Student: What surface does this nanobody cover on its target, ARAD1C25916p from Saccharomycetales? Both chains are numbered sequentially, with no antibody numbering scheme.

Target: MTNDLQYQFSVTVPFETSRQANIALKSLDPDPELKPDQLNKVLSVKGNDLCATFSAVTDRTLRVGVNSFFDNLNLVVECMDQLDTVRG

Starting binder: QVQLQESGGGLVQPGGSLRLSCAASGSSFSAYNIGWYRQPPGKQREWVATILSSGVPAYADSVKGRFAISRDNAKNTVYLQMNDLKPEDTAVYYCNAFNRRSESWGQGTQVTVSS

In silico complex, binder last:
Amino acid sequence: MTNDLQYQFSVTVPFETSRQANIALKSLDPDPELKPDQLNKVLSVKGNDLCATFSAVTDRTLRVGVNSFFDNLNLVVECMDQLDTVRG
Amino acid sequence: QVQLQESGGGLVQPGGSLRLSCAASGSSFSAYNIGWYRQPPGKQREWVATILSSGVPAYADSVKGRFAISRDNAKNTVYLQMNDLKPEDTAVYYCNAFNRRSESWGQGTQVTVSS
Repeated sequence: MTNDLQYQFSVTVPFETSRQANIALKSLDPDPELKPDQLNKVLSVKGNDLCATFSAVTDRTLRVGVNSFFDNLNLVVECMDQLDTVRG
Repeated sequence: QVQLQESGGGLVQPGGSLRLSCAASGSSFSAYNIGWYRQPPGKQREWVATILSSGVPAYADSVKGRFAISRDNAKNTVYLQMNDLKPEDTAVYYCNAFNRRSESWGQGTQVTVSS
């Protein structure tokens, strides 16, 4: 018996370049702490935008998952800035 | 923890603009992700936009292109510029601050879009 993922939410994160968006995609896509029968996350890049669609069994589960995504995104962005500084 | 106070709400005609402010007091403002949620009359609270501590913005699809979120860490303030307002944007708007350790909410400011 699969759970219904009735709550769906879409997020757009604009970057300056598609390179940045794709780095973020690859860094965030494999997230092992999720419970896939309660929360599903699908990531893609469209142009310079990182797009994420979340599906969850409850509104509370959705909000927790989205906030975790934002915290992880912060870490990824900080890493990209540090790597660019070292190379530049 | 951080305490939040919203301002800038009011009554506006369709097509108009408002700028909401979320002023924070307490320590570590720059470490928080700050966002806006709204609760339309008789409906559940829904996410609108968040600006990450890194300065990266994120938007719900329903407001992308019309709303812009920004932060000024020197003034401990986050702004939500709302353009091309529509009646469905009518709601109480809440500021939210969160990081891995904590989450705080403001008390809300009313935005009404009506002729």

Tutor: It covers a helical face, including the target's R63, N67, F70, D71, N74 and V77, and a neighbouring strand bearing F9, V11 and T12. The binder's CDR2 lies around F70 and N74, CDR3 reaches R63 and D71, and the framework meets the strand. Every structure and effect on binding here comes from computation, not experiment.

Student: How is binding affected by the binder mutations S53I, A58L and R101A?

Tutor: Very positively, in the prediction, and this candidate becomes the parent sequence. In CDR2, A58 meets only the target's F70, whereas leucine also reaches V11 and V13, bridging helix and strand. I53 gives up serine's hydrogen bond to N74, and CDR3 position 101 has no steady contact either way. The added hydrophobic packing is a plausible cause, but the mutations aren't separated.

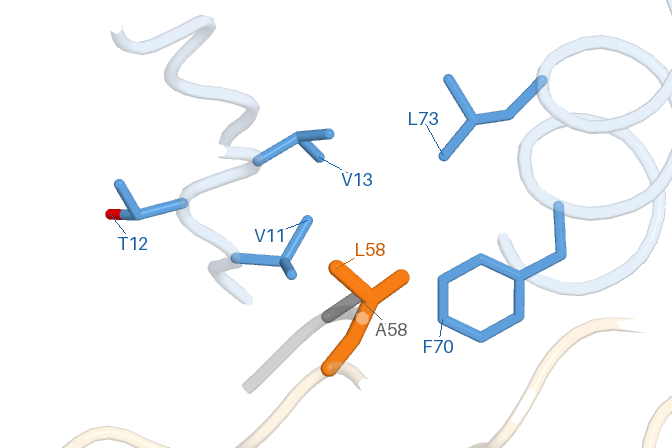
A58L beside the target's V11, V13 and F70, with the old side chain gray, the new one orange and target residues blue. Here and below, any dashes link polar atoms that lie close in one sampled model; the text follows the consensus of the predictions, so the two can differ.

Student: In what direction, if any, would F98H move binding?

Tutor: Upward, as modelled, so it joins the parent sequence. Both rings at this CDR3 position lie against the target's N67 and F70, while the binder's Q44 loses a hydrogen bond to Y7. The contacts don't explain the gain, though a smaller, more polar ring may suit this partly polar spot.

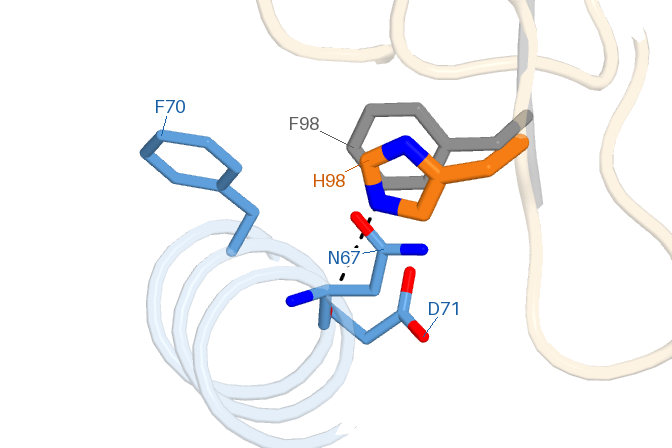
F98H with the target's N67, F70 and D71.

Student: Is S54R with L58V a favourable change?

Tutor: No, it is predicted to be very unfavourable, and neither is kept. Arginine retains the backbone hydrogen bond to the target's N74 but loses serine's additional one. Valine still meets V11 and F70 but falls short of V13. Either loss could contribute.

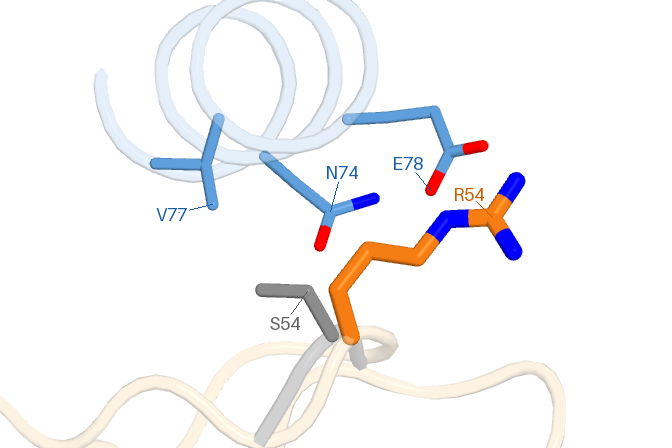
S54R near the target's N74, V77 and E78.

Student: Judge the candidate with S54Q and R100N: does binding drop?

Tutor: Yes, predicted binding drops steeply, so the parent sequence stands. Glutamine also sacrifices serine's extra hydrogen bond to the target's N74, although it gains contact with V77. In CDR3, R100 rests against D71 and hydrogen-bonds to N72, while the shorter asparagine only grazes D71. The blame can't be divided.

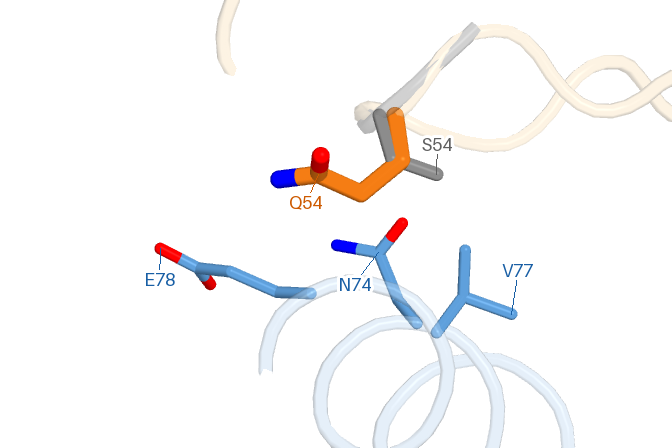
S54Q near the target's N74, V77 and E78.

Student: What does L52A do to binding?

Tutor: It harms predicted binding badly and is discarded. L52 in CDR2 nestles among the target's F70, L73 and N74. With alanine, the binder can't be placed reliably, so its new contacts are unknown. I infer that leucine is a hydrophobic anchor that a methyl group can't replace.

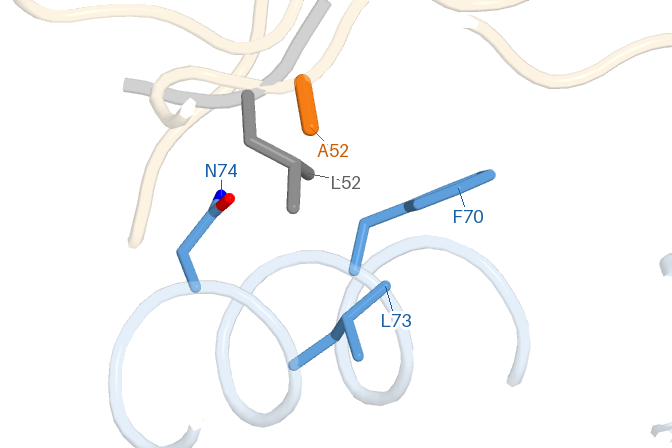
L52A with the target's F70, L73 and N74.

Student: Which way would S54A and V56L move binding?

Tutor: Upward, by the computation, and both enter the parent sequence. A54 keeps the backbone hydrogen bond to the target's N74 and trades contact with E78 for V77. V56 brushes V77, and leucine brushes V13 as well. Nonpolar groups may suit these valines, though neither mutation earns separate credit. Serine's extra hydrogen bond appears dispensable here.

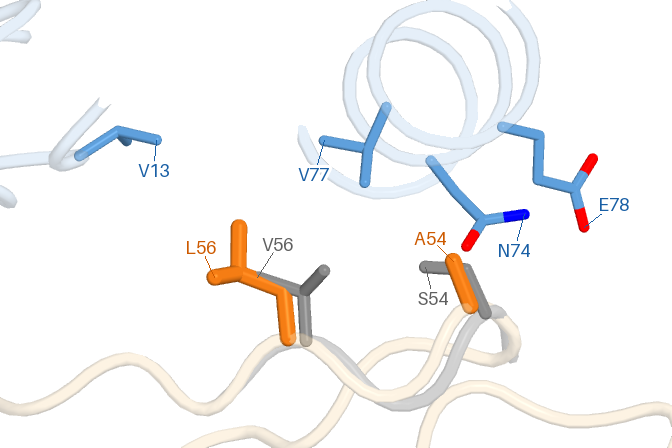
S54A and V56L beside the target's V13, N74 and V77.

Student: Is H98F favourable in this background?

Tutor: No, it is expected to be unfavourable, so histidine stays. Both residues contact the target's N67 and F70, leaving the reason unclear, but the result agrees with the earlier swap in the other direction.

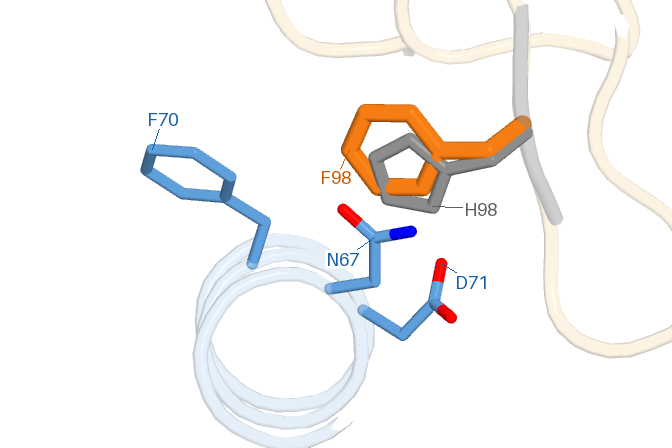
H98F with the target's N67, F70 and D71.

Student: Judge I53R, L58F and R100N together: does binding fall?

Tutor: Yes, sharply in the model, and all are dropped. R53 gains a salt bridge to the target's E78, and F58 adds L73 to leucine's partners. But N100 loses the hydrogen bond to N72, and the binder's A54 and H98 lose contact with V77 and F70 respectively. New contacts don't guarantee a better interface.

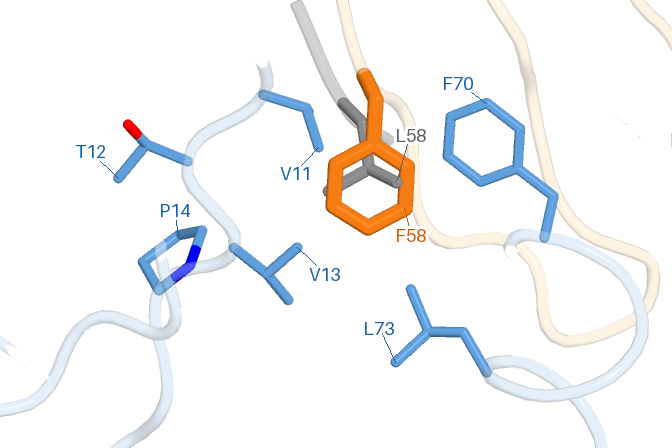
L58F among the target's V11, V13, F70 and L73.

Student: How is binding affected by R100M alone?

Tutor: It isn't, really, in the prediction, and the parent sequence keeps arginine. Methionine still lies along the target's D71 and reaches L75, but the hydrogen bond to N72 goes, as does the salt bridge from the binder's E103 to R63. A long side chain may matter more here than a positive charge.

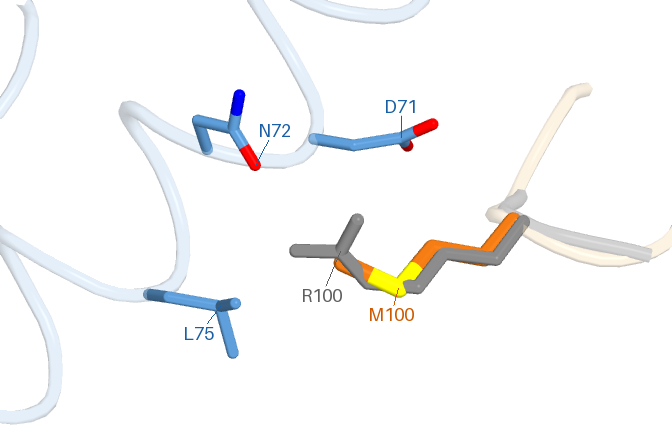
R100M beside the target's D71, N72 and L75.

Student: Where would T50E move binding?

Tutor: Far downward, as computed, so T50 remains in CDR2. Both side chains touch the target's F70, but glutamate puts a negative charge against an aromatic ring, probably at the cost of shedding water. The binder's A54 also loses contact with V77, and its R100 with D71.

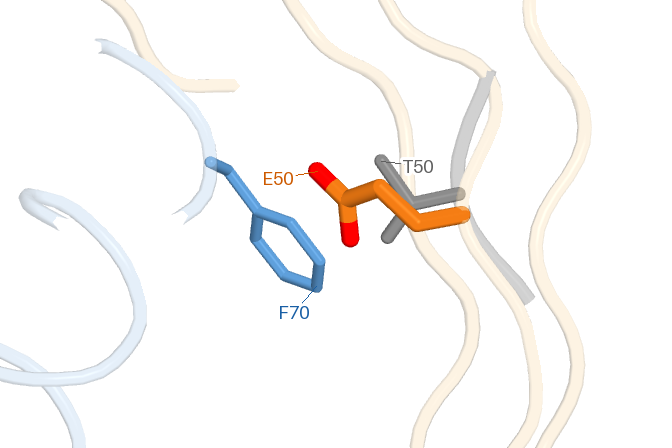
T50E against the target's F70.

Student: Is the combination of H98L, R100S and E103D favourable?

Tutor: No, the prediction is strongly unfavourable, and none carries forward. L98 meets the target's R63 and N67 but leaves F70, as does the binder's W47. S100 has no steady partner. D103 keeps the salt bridge to R63 but loses glutamate's hydrogen bond to N67. New hydrogen bonds from the binder's N33 apparently can't compensate for shortening this much of CDR3's reach.

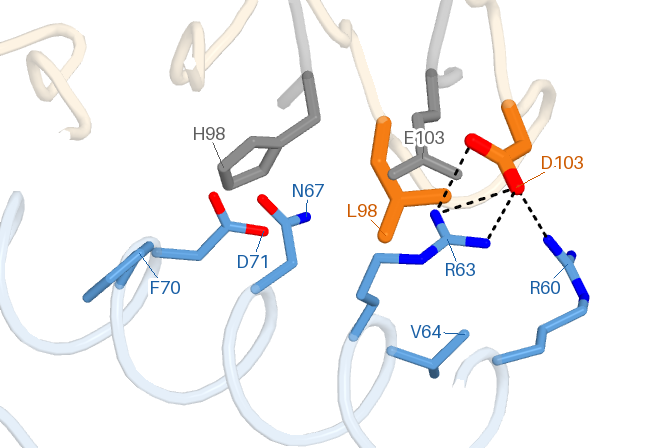
H98L and E103D near the target's R63, N67 and F70.

Student: Judge N33R: does binding weaken?

Tutor: Yes, it is modelled as weaker, so N33 stays. This CDR1 asparagine hydrogen-bonds to the target's D71. Arginine forms a salt bridge there and also engages N67 and F70. Meanwhile the binder's H98 loses F70, E103 loses N67 and W105 loses R63, suggesting that the larger residue displaces its neighbours.

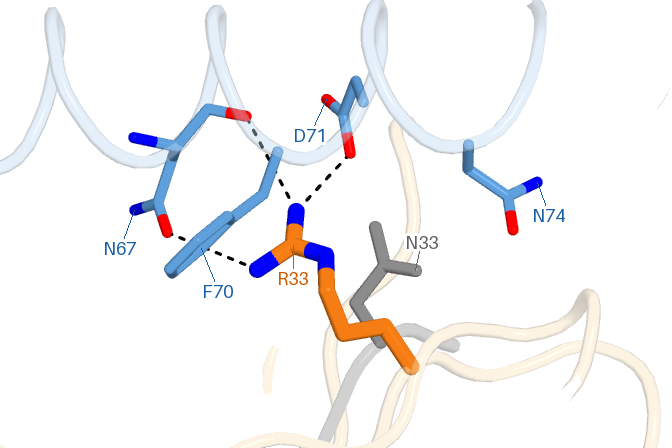
N33R with the target's N67, F70 and D71.

Student: How does L58I affect binding?

Tutor: Negatively, in the prediction, so leucine is retained. Isoleucine keeps the target's V13 and F70 but loses V11, even as the binder's L56 settles against V77. Since the two are isomers, shape is the likely issue: branching close to the backbone seems to fit less well.

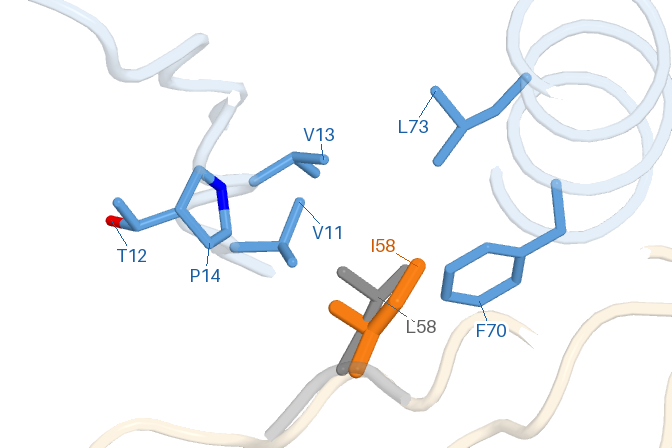
L58I among the target's V11, V13 and F70.

Student: In what direction would H98W shift binding?

Tutor: Steeply downward, as predicted, and it isn't kept. Tryptophan retains the target's N67 and F70 and adds a hydrogen bond to D71. Yet the binder's R45 loses its salt bridge to D59, along with its proximity to the like-charged R63. Perhaps the bulky ring shifts how the binder sits.

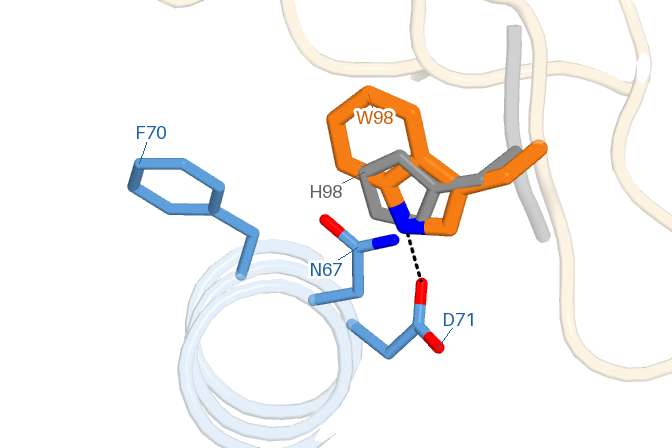
H98W with the target's N67, F70 and D71.

Student: Are I53P, L56D and E103D favourable together?

Tutor: No, they are computed to be very unfavourable, leaving the parent sequence unchanged. Proline touches the target's N74 but lacks I53's backbone hydrogen bond to it. D56 brings charge near the nonpolar V77, and D103 holds R63 but loses N67. The binder's A54, H98 and R100 lose contacts too, so no single cause stands out.

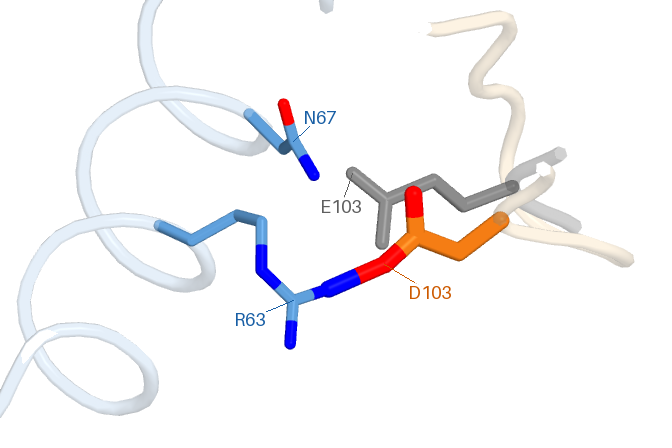
E103D near the target's R63 and N67.

Student: Judge I53M, L56T and R100G: does binding decline?

Tutor: Yes, predicted binding declines greatly, and all are set aside. M53 touches the target's N74 without the backbone hydrogen bond, T56 no longer reaches V13, and G100 has no side chain to lay along D71 or offer N72. These losses may add up.

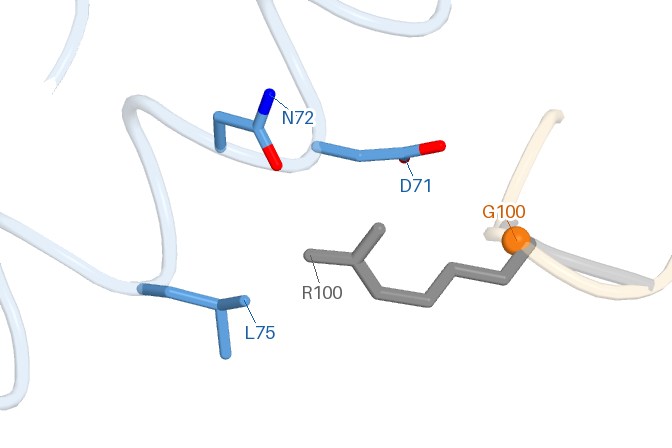
R100G beside the target's D71, N72 and L75.

Student: How is binding affected by L52S, I53S and E103N?

Tutor: Very negatively, in the model, so the parent sequence stands. The binder adopts a different pose: S52 leaves the target's F70, L73 and N74, S53 has no steady contact, and N103 leaves R63 and N67 to skim Q82 and T85. This fits an anchoring role for L52, although the other mutations may contribute.

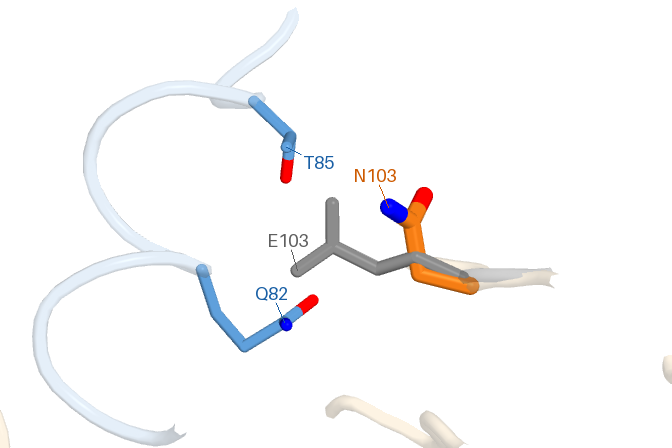
E103N near the target's Q82 and T85, with the old binder laid onto the new pose.

Student: Which candidate is best overall?

Tutor: The one carrying S53I, S54A, V56L, A58L, F98H and R101A. It is predicted to bind far better than the starting design, with a confidently modelled interface.

Final binder: QVQLQESGGGLVQPGGSLRLSCAASGSSFSAYNIGWYRQPPGKQREWVATILIAGLPLYADSVKGRFAISRDNAKNTVYLQMNDLKPEDTAVYYCNAHNRASESWGQGTQVTVSS

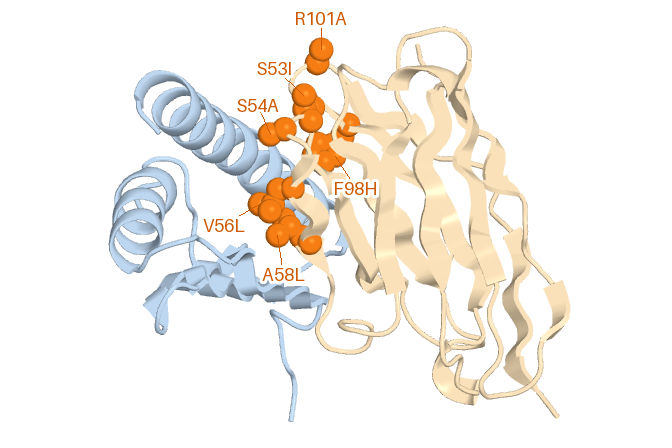
The final complex, with the target pale blue, the binder pale orange and side chains that differ from the start as orange spheres.

Student: So what does this target want from a binder?

Tutor: The predictions favor hydrophobic cover around the target's F70 and the adjoining strand. The binder supplies it with W47, an uncharged T50, the apparent anchor L52, and L58, which spans V11, V13 and F70. Its I53 and A54 make backbone hydrogen bonds to N74, with A54 and L56 offering nonpolar surface near V77, though these positions are only tested in combinations.

On the polar side, the predictions favor the binder's compact N33 at D71, histidine at 98 against N67 and F70, and a long side chain at 100, either arginine or methionine. Its E103 and R45 pair with the target's R63 and D59, although the E103 salt bridge can be lost with little predicted change.

They disfavor shrinking position 52, putting glutamate at 50, isoleucine at 58 or larger rings at 98, and gaining a salt bridge or hydrogen bond at the expense of neighbouring contacts.